Designing an antibody Fv against the phosphocarrier protein HPr

This site on HPr, a phosphocarrier protein from Bacillota, poses a mixed chemical problem. Its helices and loops present hydrophobic side chains among glutamates, lysines, an aspartate and a histidine, so a binder has to cover nonpolar surface while accommodating charges that would otherwise sit in water. All structures and binding effects here are computed, and none are measured.

Target sequence: MIERKVVLKNRTGLHARPASELVAFAKELPCRVYLEHNGKKAAADSILQLLALGAKEGSELVLSADGEGDKHSVEKLEAFLAILEG

Starting Fv: VH: QVQLQQSGPRLVRPSQTLSLTCAISGDSVTSDDVYWSWIRQSPSRGLEWLGRTYFVDRWANDYAVSVKSRITVNPDTSRNQFTLQLNSVTPEDTALYYCARELRGESLPGFYYFDYWGQGTLVTVSS VL: QSALTQPASVSGSPGQSITISCTGTSSNSLGRLKVNWYQQHPDKAPKVLLYEVSKRPSGVSSRFSGSKSGNTASLTISGLQAEDQADYHCSSVNRSFLRVFGGGTKLTVL

Structure prediction before any mutation:
């Protein structure tokens, strides 16, 4: 079990295009990562769950994973979110 | 005071495998927050990153798309070194080869920089 | 073809300031990507000059400074000295976090 906090910095947050890019990246990770925002939790590889988060520019997200490769997966996703555009 | 010492042959024939070794002193190949990379330099392509190996909770590799089908970078924890193998070489693989350590930056995850480099090994691929 | 564009050469006189640019391409724009700078004297390995755009490792002169605005990072060398004559390489990552380099810039001190 590992957790990381990130602040979403791209202009449109997790709308359709950035969310679909995030899903594609997350599917390559060895462990499933979850994003939590305002009490809602979404799997990083689920487009519908990500869109439902309502995360916008400036939103604080908590990334979490539990399993083999969880640290590697969370670090990779944290890095990807830091450079997300759109 | 990390030092990277390279070794390996300087002449390789086409279709053979290029193999180089980078011995590490002053650090461990299993150190946290570092990558162990190979880079080459040629007049036609400048500096070209080839690939890396690193340890997080498991060994992992990333390889440049241009060489991904031919490259392997392996750690050797017992000798505290890492190796480059590049298969099926052609004269276009002639270059000055460097090993280097990438250290994780301070503010954002995923951003690293090369803080120590080996001395360089000029490898010629020729009949 | 480099993922980052640098001028092939720049020149300056001792004491002047010069700037070397490093620009992302349309297929690999910089955005929030960080840029590192490396100095390379003839027959020597590259040596880190700046990391994370503007940070200097211990032992690097404050004459070297960096900035980034939009799709372009810049290395500025103030108080140009003869020993600054070298090749300068910028580096970043693509969106898969694979390392990329610029084509390099030869600085001539006249």
């Amino acid at each position: 079990m590992i957790e990381r906090k990130v602040v979403l910095k791209n202009r449109t947050g997790l709308h359709a295009r950035p969310a679909s890019e995030l899903v594609a990246f997350a599917k390559e990770l060895p462990c499933r990562v979850y994003l939590e925002h305002n009490g809602k939790k979404a799997a990083a590889d689920s487009i519908l769950q990500l869109l439902a988060l309502g995360a916008k520019e400036g939103s604080e997200l908590v990334l979490s994973a539990d399993g083999e490769g969880d640290k590697h997966s969370v670090e990779k996703l944290e890095a990807f979110l830091a450079i997300l555009e759109g | 005071q990390v030092q990277l010492q390279q070794s390996g042959p300087r002449l390789v024939r086409p279709s053979q495998t290029l193999s180089l070794t980078c011995a590490i002193s002053g650090d461990s190949v299993t150190s946290d927050d570092v990558y162990w990379s190979w880079i080459r330099q040629s007049p036609s392509r400048g500096l070209e990153w080839l690939g890396r190996t690193y340890f997080v909770d498991r060994w992992a590799n990333d390889y440049a798309v241009s060489v991904k089908s031919r490259i392997t970078v392996n750690p050797d924890t017992s000798r505290n070194q890492f190796t480059l193998q590049l298969n099926s070489v052609t004269p276009e693989d002639t270059a000055l080869y460097y090993c280097a350590r990438e250290l994780r930056g301070e503010s954002l995850p995923g951003f690293y920089y090369f803080d120590y480099w080996g001395q360089g090994t000029l490898v010629t691929v020729s009949s | 073809q480099s993922a980052l564009t640098q001028p092939a050469s720049v020149s300056g006189s001792p004491g002047q300031s010069i700037t070397i640019s490093c620009t992302g391409t349309s297929s690999n724009s910089l955005g929030r990507l960080k840029v590192n700078w490396y100095q390379q004297h003839p027959d020597k390995a590259p040596k880190v000059l700046l990391y994370e755009v503007s940070k200097r490792p211990s032992g690097v002169s404050s004459r070297f400074s960096g900035s980034k605005s939009g799709n372009t990072a810049s290395l500025t060398i103030s108080g140009l000295q003869a020993e600054d004559q070298a090749d300068y390489h910028c580096s970043s990552v693509n969106r898969s976090f694979l390392r990329v380099f610029g084509g390099g810039t030869k600085l001539t001190v006249l």

Numbering is sequential along each chain. Each design is compared with the current lead, initially the starting Fv.

The light-chain Arg32Asp variant's predicted affinity decreases. In CDR-L1, the arginine hydrogen-bonds to the backbone of target Lys9 and Leu84 and rests against Lys9 and Ile83. With aspartate, no reliable binding pose emerges. A short carboxylate probably cannot replace the arginine's reach and hydrogen-bond donors.

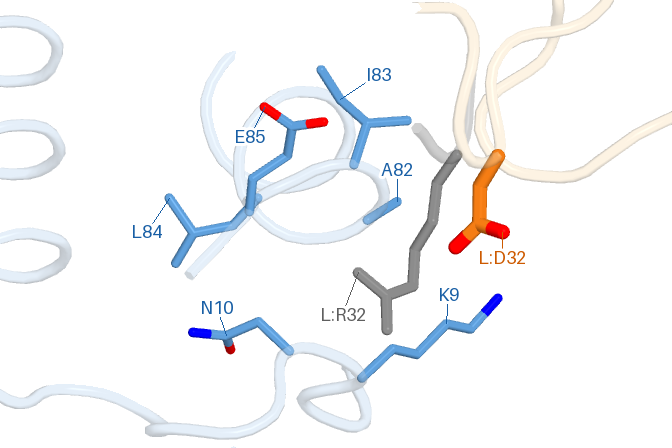
Light-chain Arg32Asp, with the old side chain gray, the new one orange and target residues, including Lys9, Ile83 and Leu84, blue. These views use one predicted model apiece and draw its polar contacts as dashes; the description keeps to bonds found in a majority of the models.

After heavy-chain Pro109Lys, the Fv is predicted to bind more loosely. This CDR-H3 proline lies against target Glu78, whereas lysine only grazes Ala79. Heavy-chain Val56 also loses target His72. New contacts with target Glu68 and Phe25 elsewhere do not compensate, suggesting that proline's fit or rigidity matters.

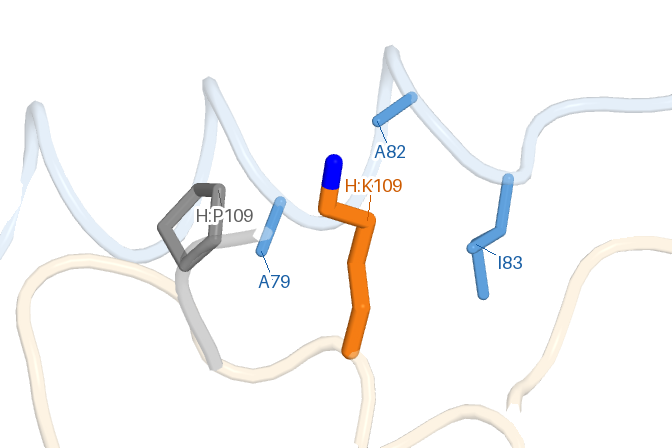
Heavy-chain Pro109Lys beside target Ala79, Ala82 and Ile83, with the old binder laid onto the new pose.

Under heavy-chain Leu108Trp, the modelled interface becomes weaker. Leucine, in CDR-H3, just brushes target Ala82, and the tryptophan variant cannot be placed with confidence. The bulky indole may simply not fit.

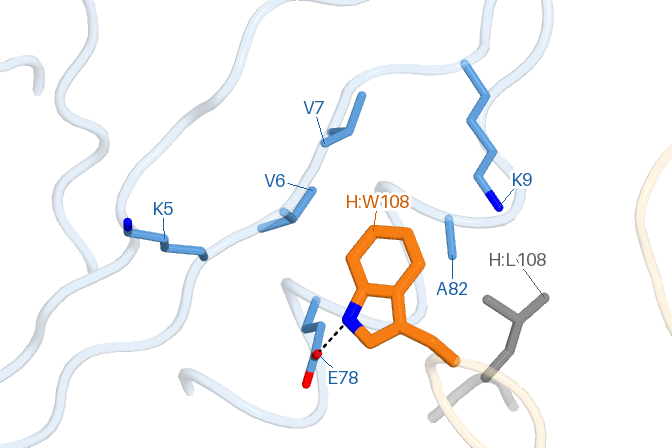
Heavy-chain Leu108Trp with target Val7, Lys9, Glu78 and Ala82.

Heavy-chain Asp57Leu is expected to lower affinity sharply. The CDR-H2 aspartate sits near target Asp70, a potentially repulsive pairing. Leucine removes that charge but leaves the pose uncertain, perhaps because a nonpolar side chain suits this polar patch poorly.

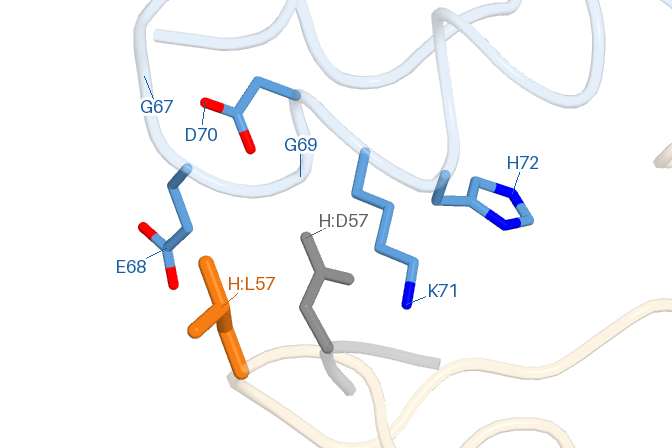
Heavy-chain Asp57Leu alongside target Gly67 through His72.

The heavy-chain Val56Lys variant's computed affinity falls. In CDR-H2, valine nestles against target Lys71 and His72, while lysine yields no dependable pose. Putting a long, positive side chain next to a target lysine is a plausible cause.

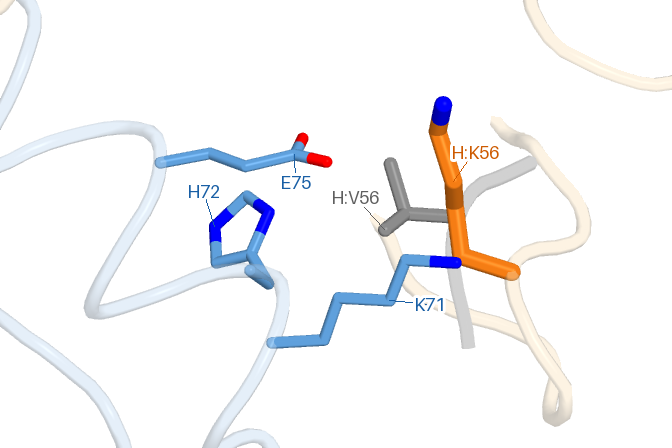
Heavy-chain Val56Lys with target Lys71, His72 and Glu75.

After heavy-chain Arg58Lys, the Fv is predicted to bind much as before. This CDR-H2 position trades a glancing contact with target Pro30 for one with Glu68. Neither side chain appears to contribute much, and the current lead keeps arginine.

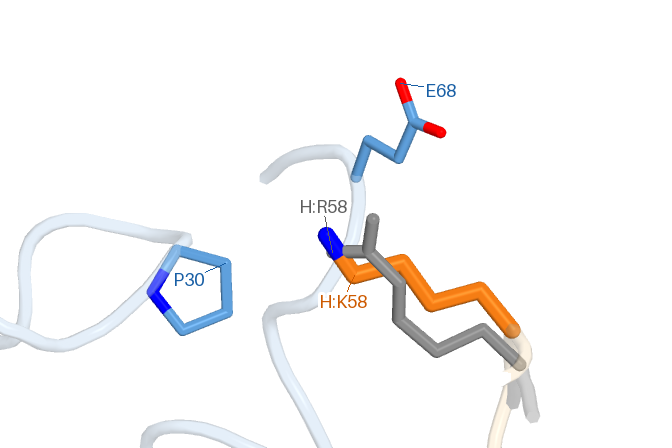
Heavy-chain Arg58Lys with target Pro30 and Glu68.

Under light-chain Arg32Val, the predicted interface becomes far weaker. Valine's side chain cannot reproduce the arginine's hydrogen bonds to the backbone of target Lys9 and Leu84, and no trustworthy pose results. Together with the aspartate result, this points to a need for a long hydrogen-bond donor.

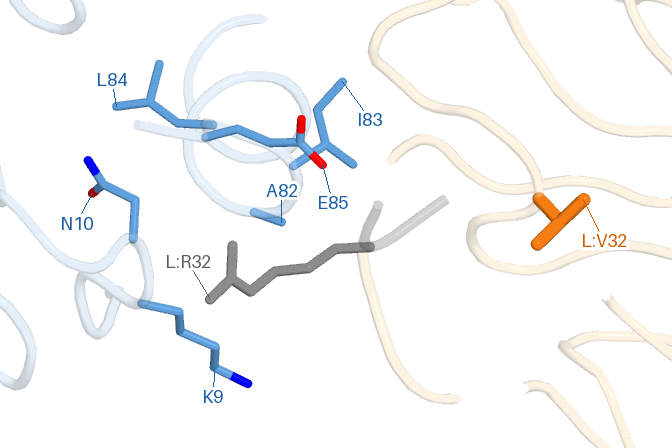
Light-chain Arg32Val laid onto the earlier design's pose, with target Lys9, Ile83 and Leu84.

Heavy-chain Tyr35Glu is expected to raise affinity, and this design becomes the current lead. Neither the aromatic ring nor the smaller acid at this CDR-H1 position touches the target consistently, so the contacts do not explain the gain.

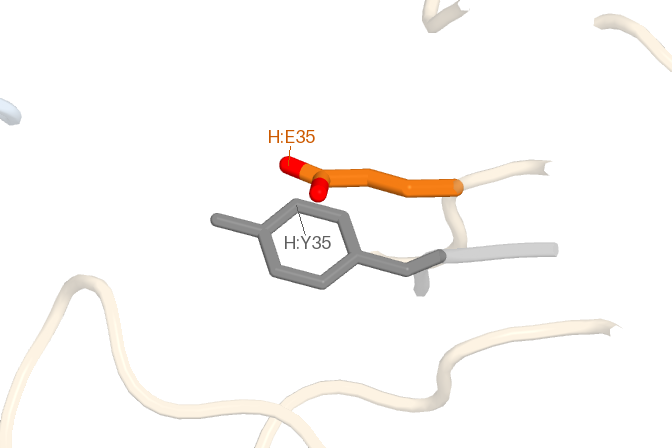
Heavy-chain Tyr35Glu, with no target residue close enough to be drawn.

The light-chain Arg95Ala variant's predicted affinity drops. The CDR-L3 arginine forms a salt bridge with target Glu85, whereas alanine merely skims Phe25 and Phe80. It apparently gives up charge pairing and reach for very little packing.

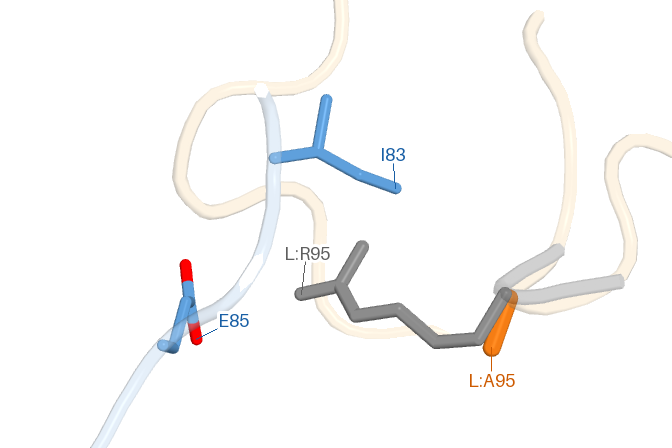
Light-chain Arg95Ala with target Ile83 and Glu85.

After light-chain Gly31Ser, binding is predicted to loosen. Both residues make only marginal contact with target Glu85, and light-chain Arg95 even gains a salt bridge with target Glu21. The contacts leave the loss unexplained, though CDR-L1 may need glycine's backbone freedom.

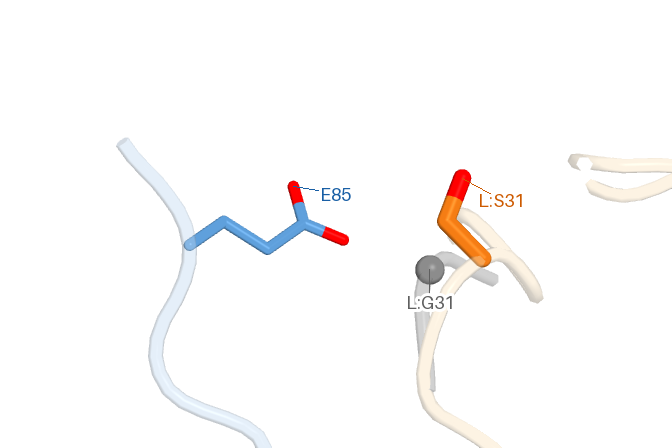
Light-chain Gly31Ser with target Glu85.

Under heavy-chain Asp57Gln, the computed interface weakens. Glutamine replaces the like-charge pairing with hydrogen bonds to target Asp70, including its backbone, and heavy-chain Arg58 settles against target Glu68. These attractive contacts do not account for the result. Since leucine also loses, aspartate's small polar shape may be worth more than any repulsion costs.

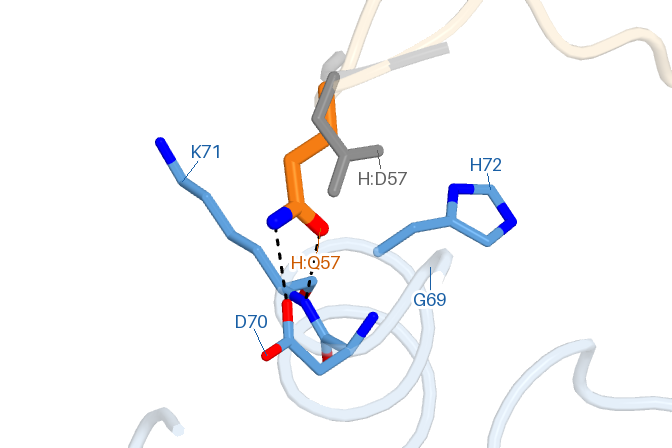
Heavy-chain Asp57Gln with target Gly69, Asp70, Lys71 and His72.

Heavy-chain Trp59Gly is expected to increase affinity, and it joins Tyr35Glu in the current lead. The CDR-H2 tryptophan has no persistent target contact, and glycine scarcely reaches target Pro30. Nearby, heavy-chain Asp57 now lies against target Gly69 and hydrogen-bonds to its backbone, so removing the ring may let the loop seat better. The gain comes despite heavy-chain Glu35 approaching the like charge of target Glu75, light-chain Arg32 losing its packing against target Lys9, and light-chain Arg95 losing its bridge to target Glu85.

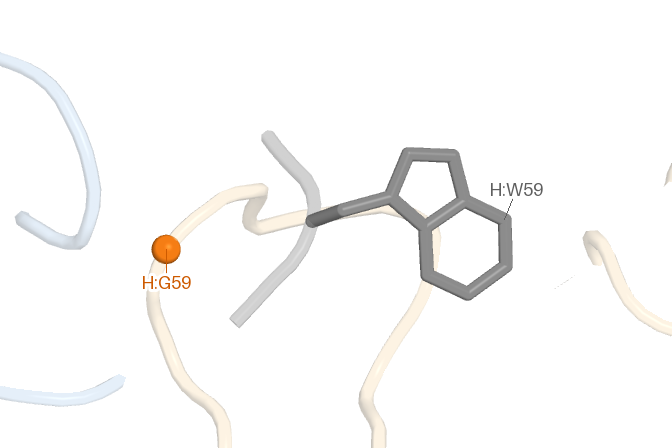
Heavy-chain Trp59Gly, with the old binder laid onto the new pose and no target residue near enough to draw.

The light-chain Ser96Met variant's predicted affinity increases, and the change is carried into the current lead. This CDR-L3 position keeps its backbone hydrogen bond to target Lys76, while methionine adds packing against Phe25 and Glu28. The longer, flexible nonpolar side chain probably covers surface that serine cannot reach, outweighing the contact light-chain Leu33 loses with target Ile83.

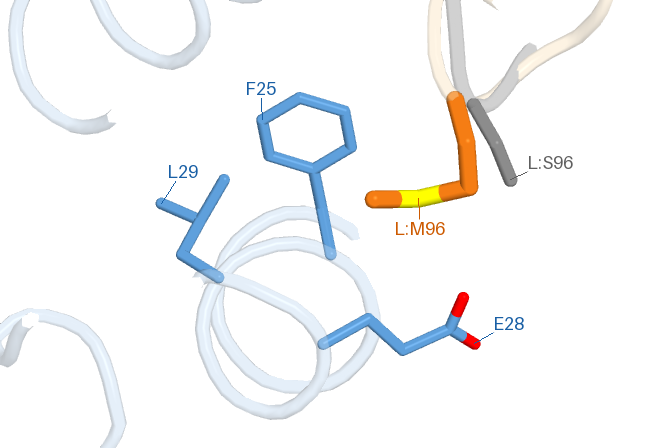
Light-chain Ser96Met with target Phe25, Glu28 and Leu29.

After heavy-chain Ala60Gly, the Fv is predicted to bind far more loosely. The CDR-H2 alanine presses against target His72, while glycine makes no lasting contact. Heavy-chain Val56 and Tyr112 also lose their packing against target Lys71 and Glu75, respectively, although light-chain Leu33 regains Ile83. The methyl group may both fill space and steady a loop that already has glycine next door.

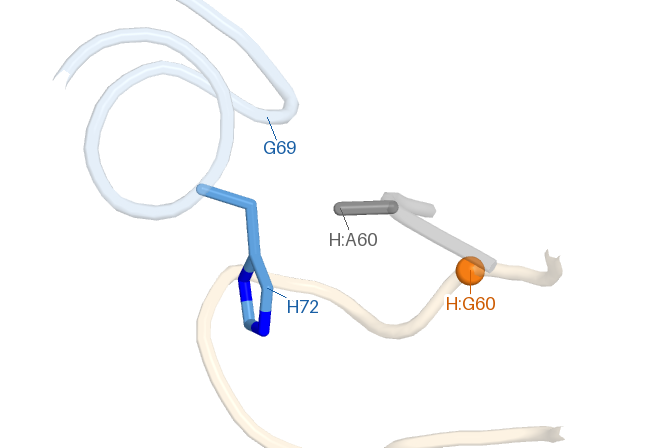
Heavy-chain Ala60Gly with target Gly69 and His72.

Under heavy-chain Arg104Lys, the modelled interface stays about as strong. Either residue at this CDR-H3 position forms a salt bridge with target Glu75, suggesting that the positive charge matters more than its shape. The current lead keeps arginine.

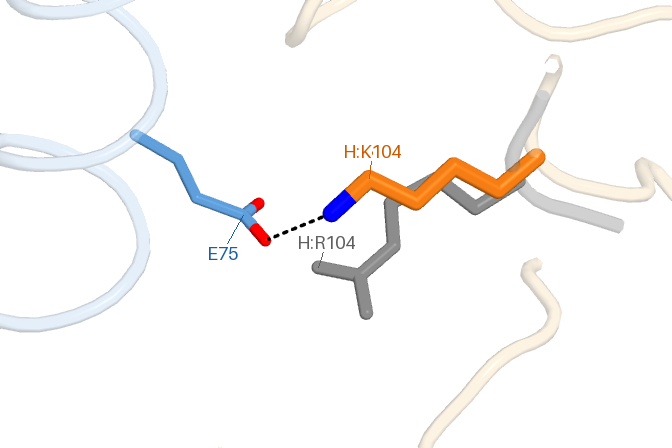
Heavy-chain Arg104Lys with target Glu75.

The best design overall combines heavy-chain Tyr35Glu and Trp59Gly with light-chain Ser96Met. It is predicted to bind far better than the starting Fv, and its interface is modelled with confidence.

Final Fv: VH: QVQLQQSGPRLVRPSQTLSLTCAISGDSVTSDDVEWSWIRQSPSRGLEWLGRTYFVDRGANDYAVSVKSRITVNPDTSRNQFTLQLNSVTPEDTALYYCARELRGESLPGFYYFDYWGQGTLVTVSS VL: QSALTQPASVSGSPGQSITISCTGTSSNSLGRLKVNWYQQHPDKAPKVLLYEVSKRPSGVSSRFSGSKSGNTASLTISGLQAEDQADYHCSSVNRMFLRVFGGGTKLTVL

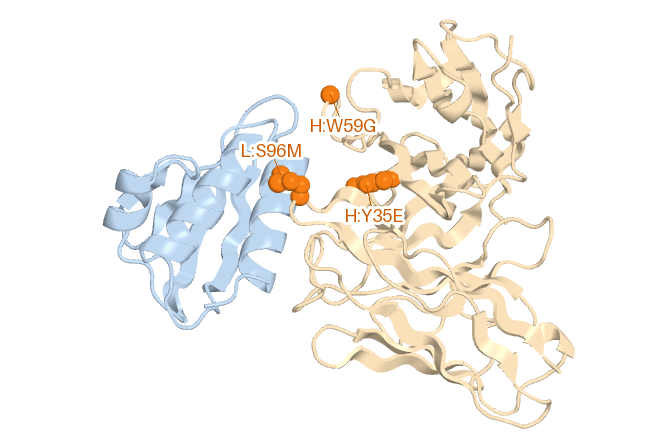
The final complex, with the target pale blue, the binder pale orange and side chains that differ from the start as orange spheres.

For this target, the predictions favor nonpolar side chains over the patch formed by Phe25, Ala79, Phe80 and Ile83, supplied here by light-chain Met96 and Phe97 and heavy-chain Pro109 and Phe111. Around it, they favor long hydrogen-bond donors and complementary charges. Light-chain Arg32 reaches the backbone of target Leu84, and light-chain Arg95 ends up paired with target Glu28. Heavy-chain Asp62 pairs with target Lys76, while arginine or lysine at heavy-chain 104 meets target Glu75, which also hydrogen-bonds to heavy-chain Tyr112.

Against target Gly69 through His72, the predictions favor compact heavy-chain residues: valine at 56, aspartate at 57 for hydrogen bonds to the target backbone, glycine at 59 and alanine at 60. They also prefer glutamate to tyrosine at heavy-chain 35, for reasons that remain unclear. They argue against shortening light-chain Arg32 or Arg95, serine at light-chain 31, lysine at heavy-chain 56 or 109, tryptophan at heavy-chain 108, glycine at heavy-chain 60, and replacing heavy-chain Asp57 merely because another acid is nearby.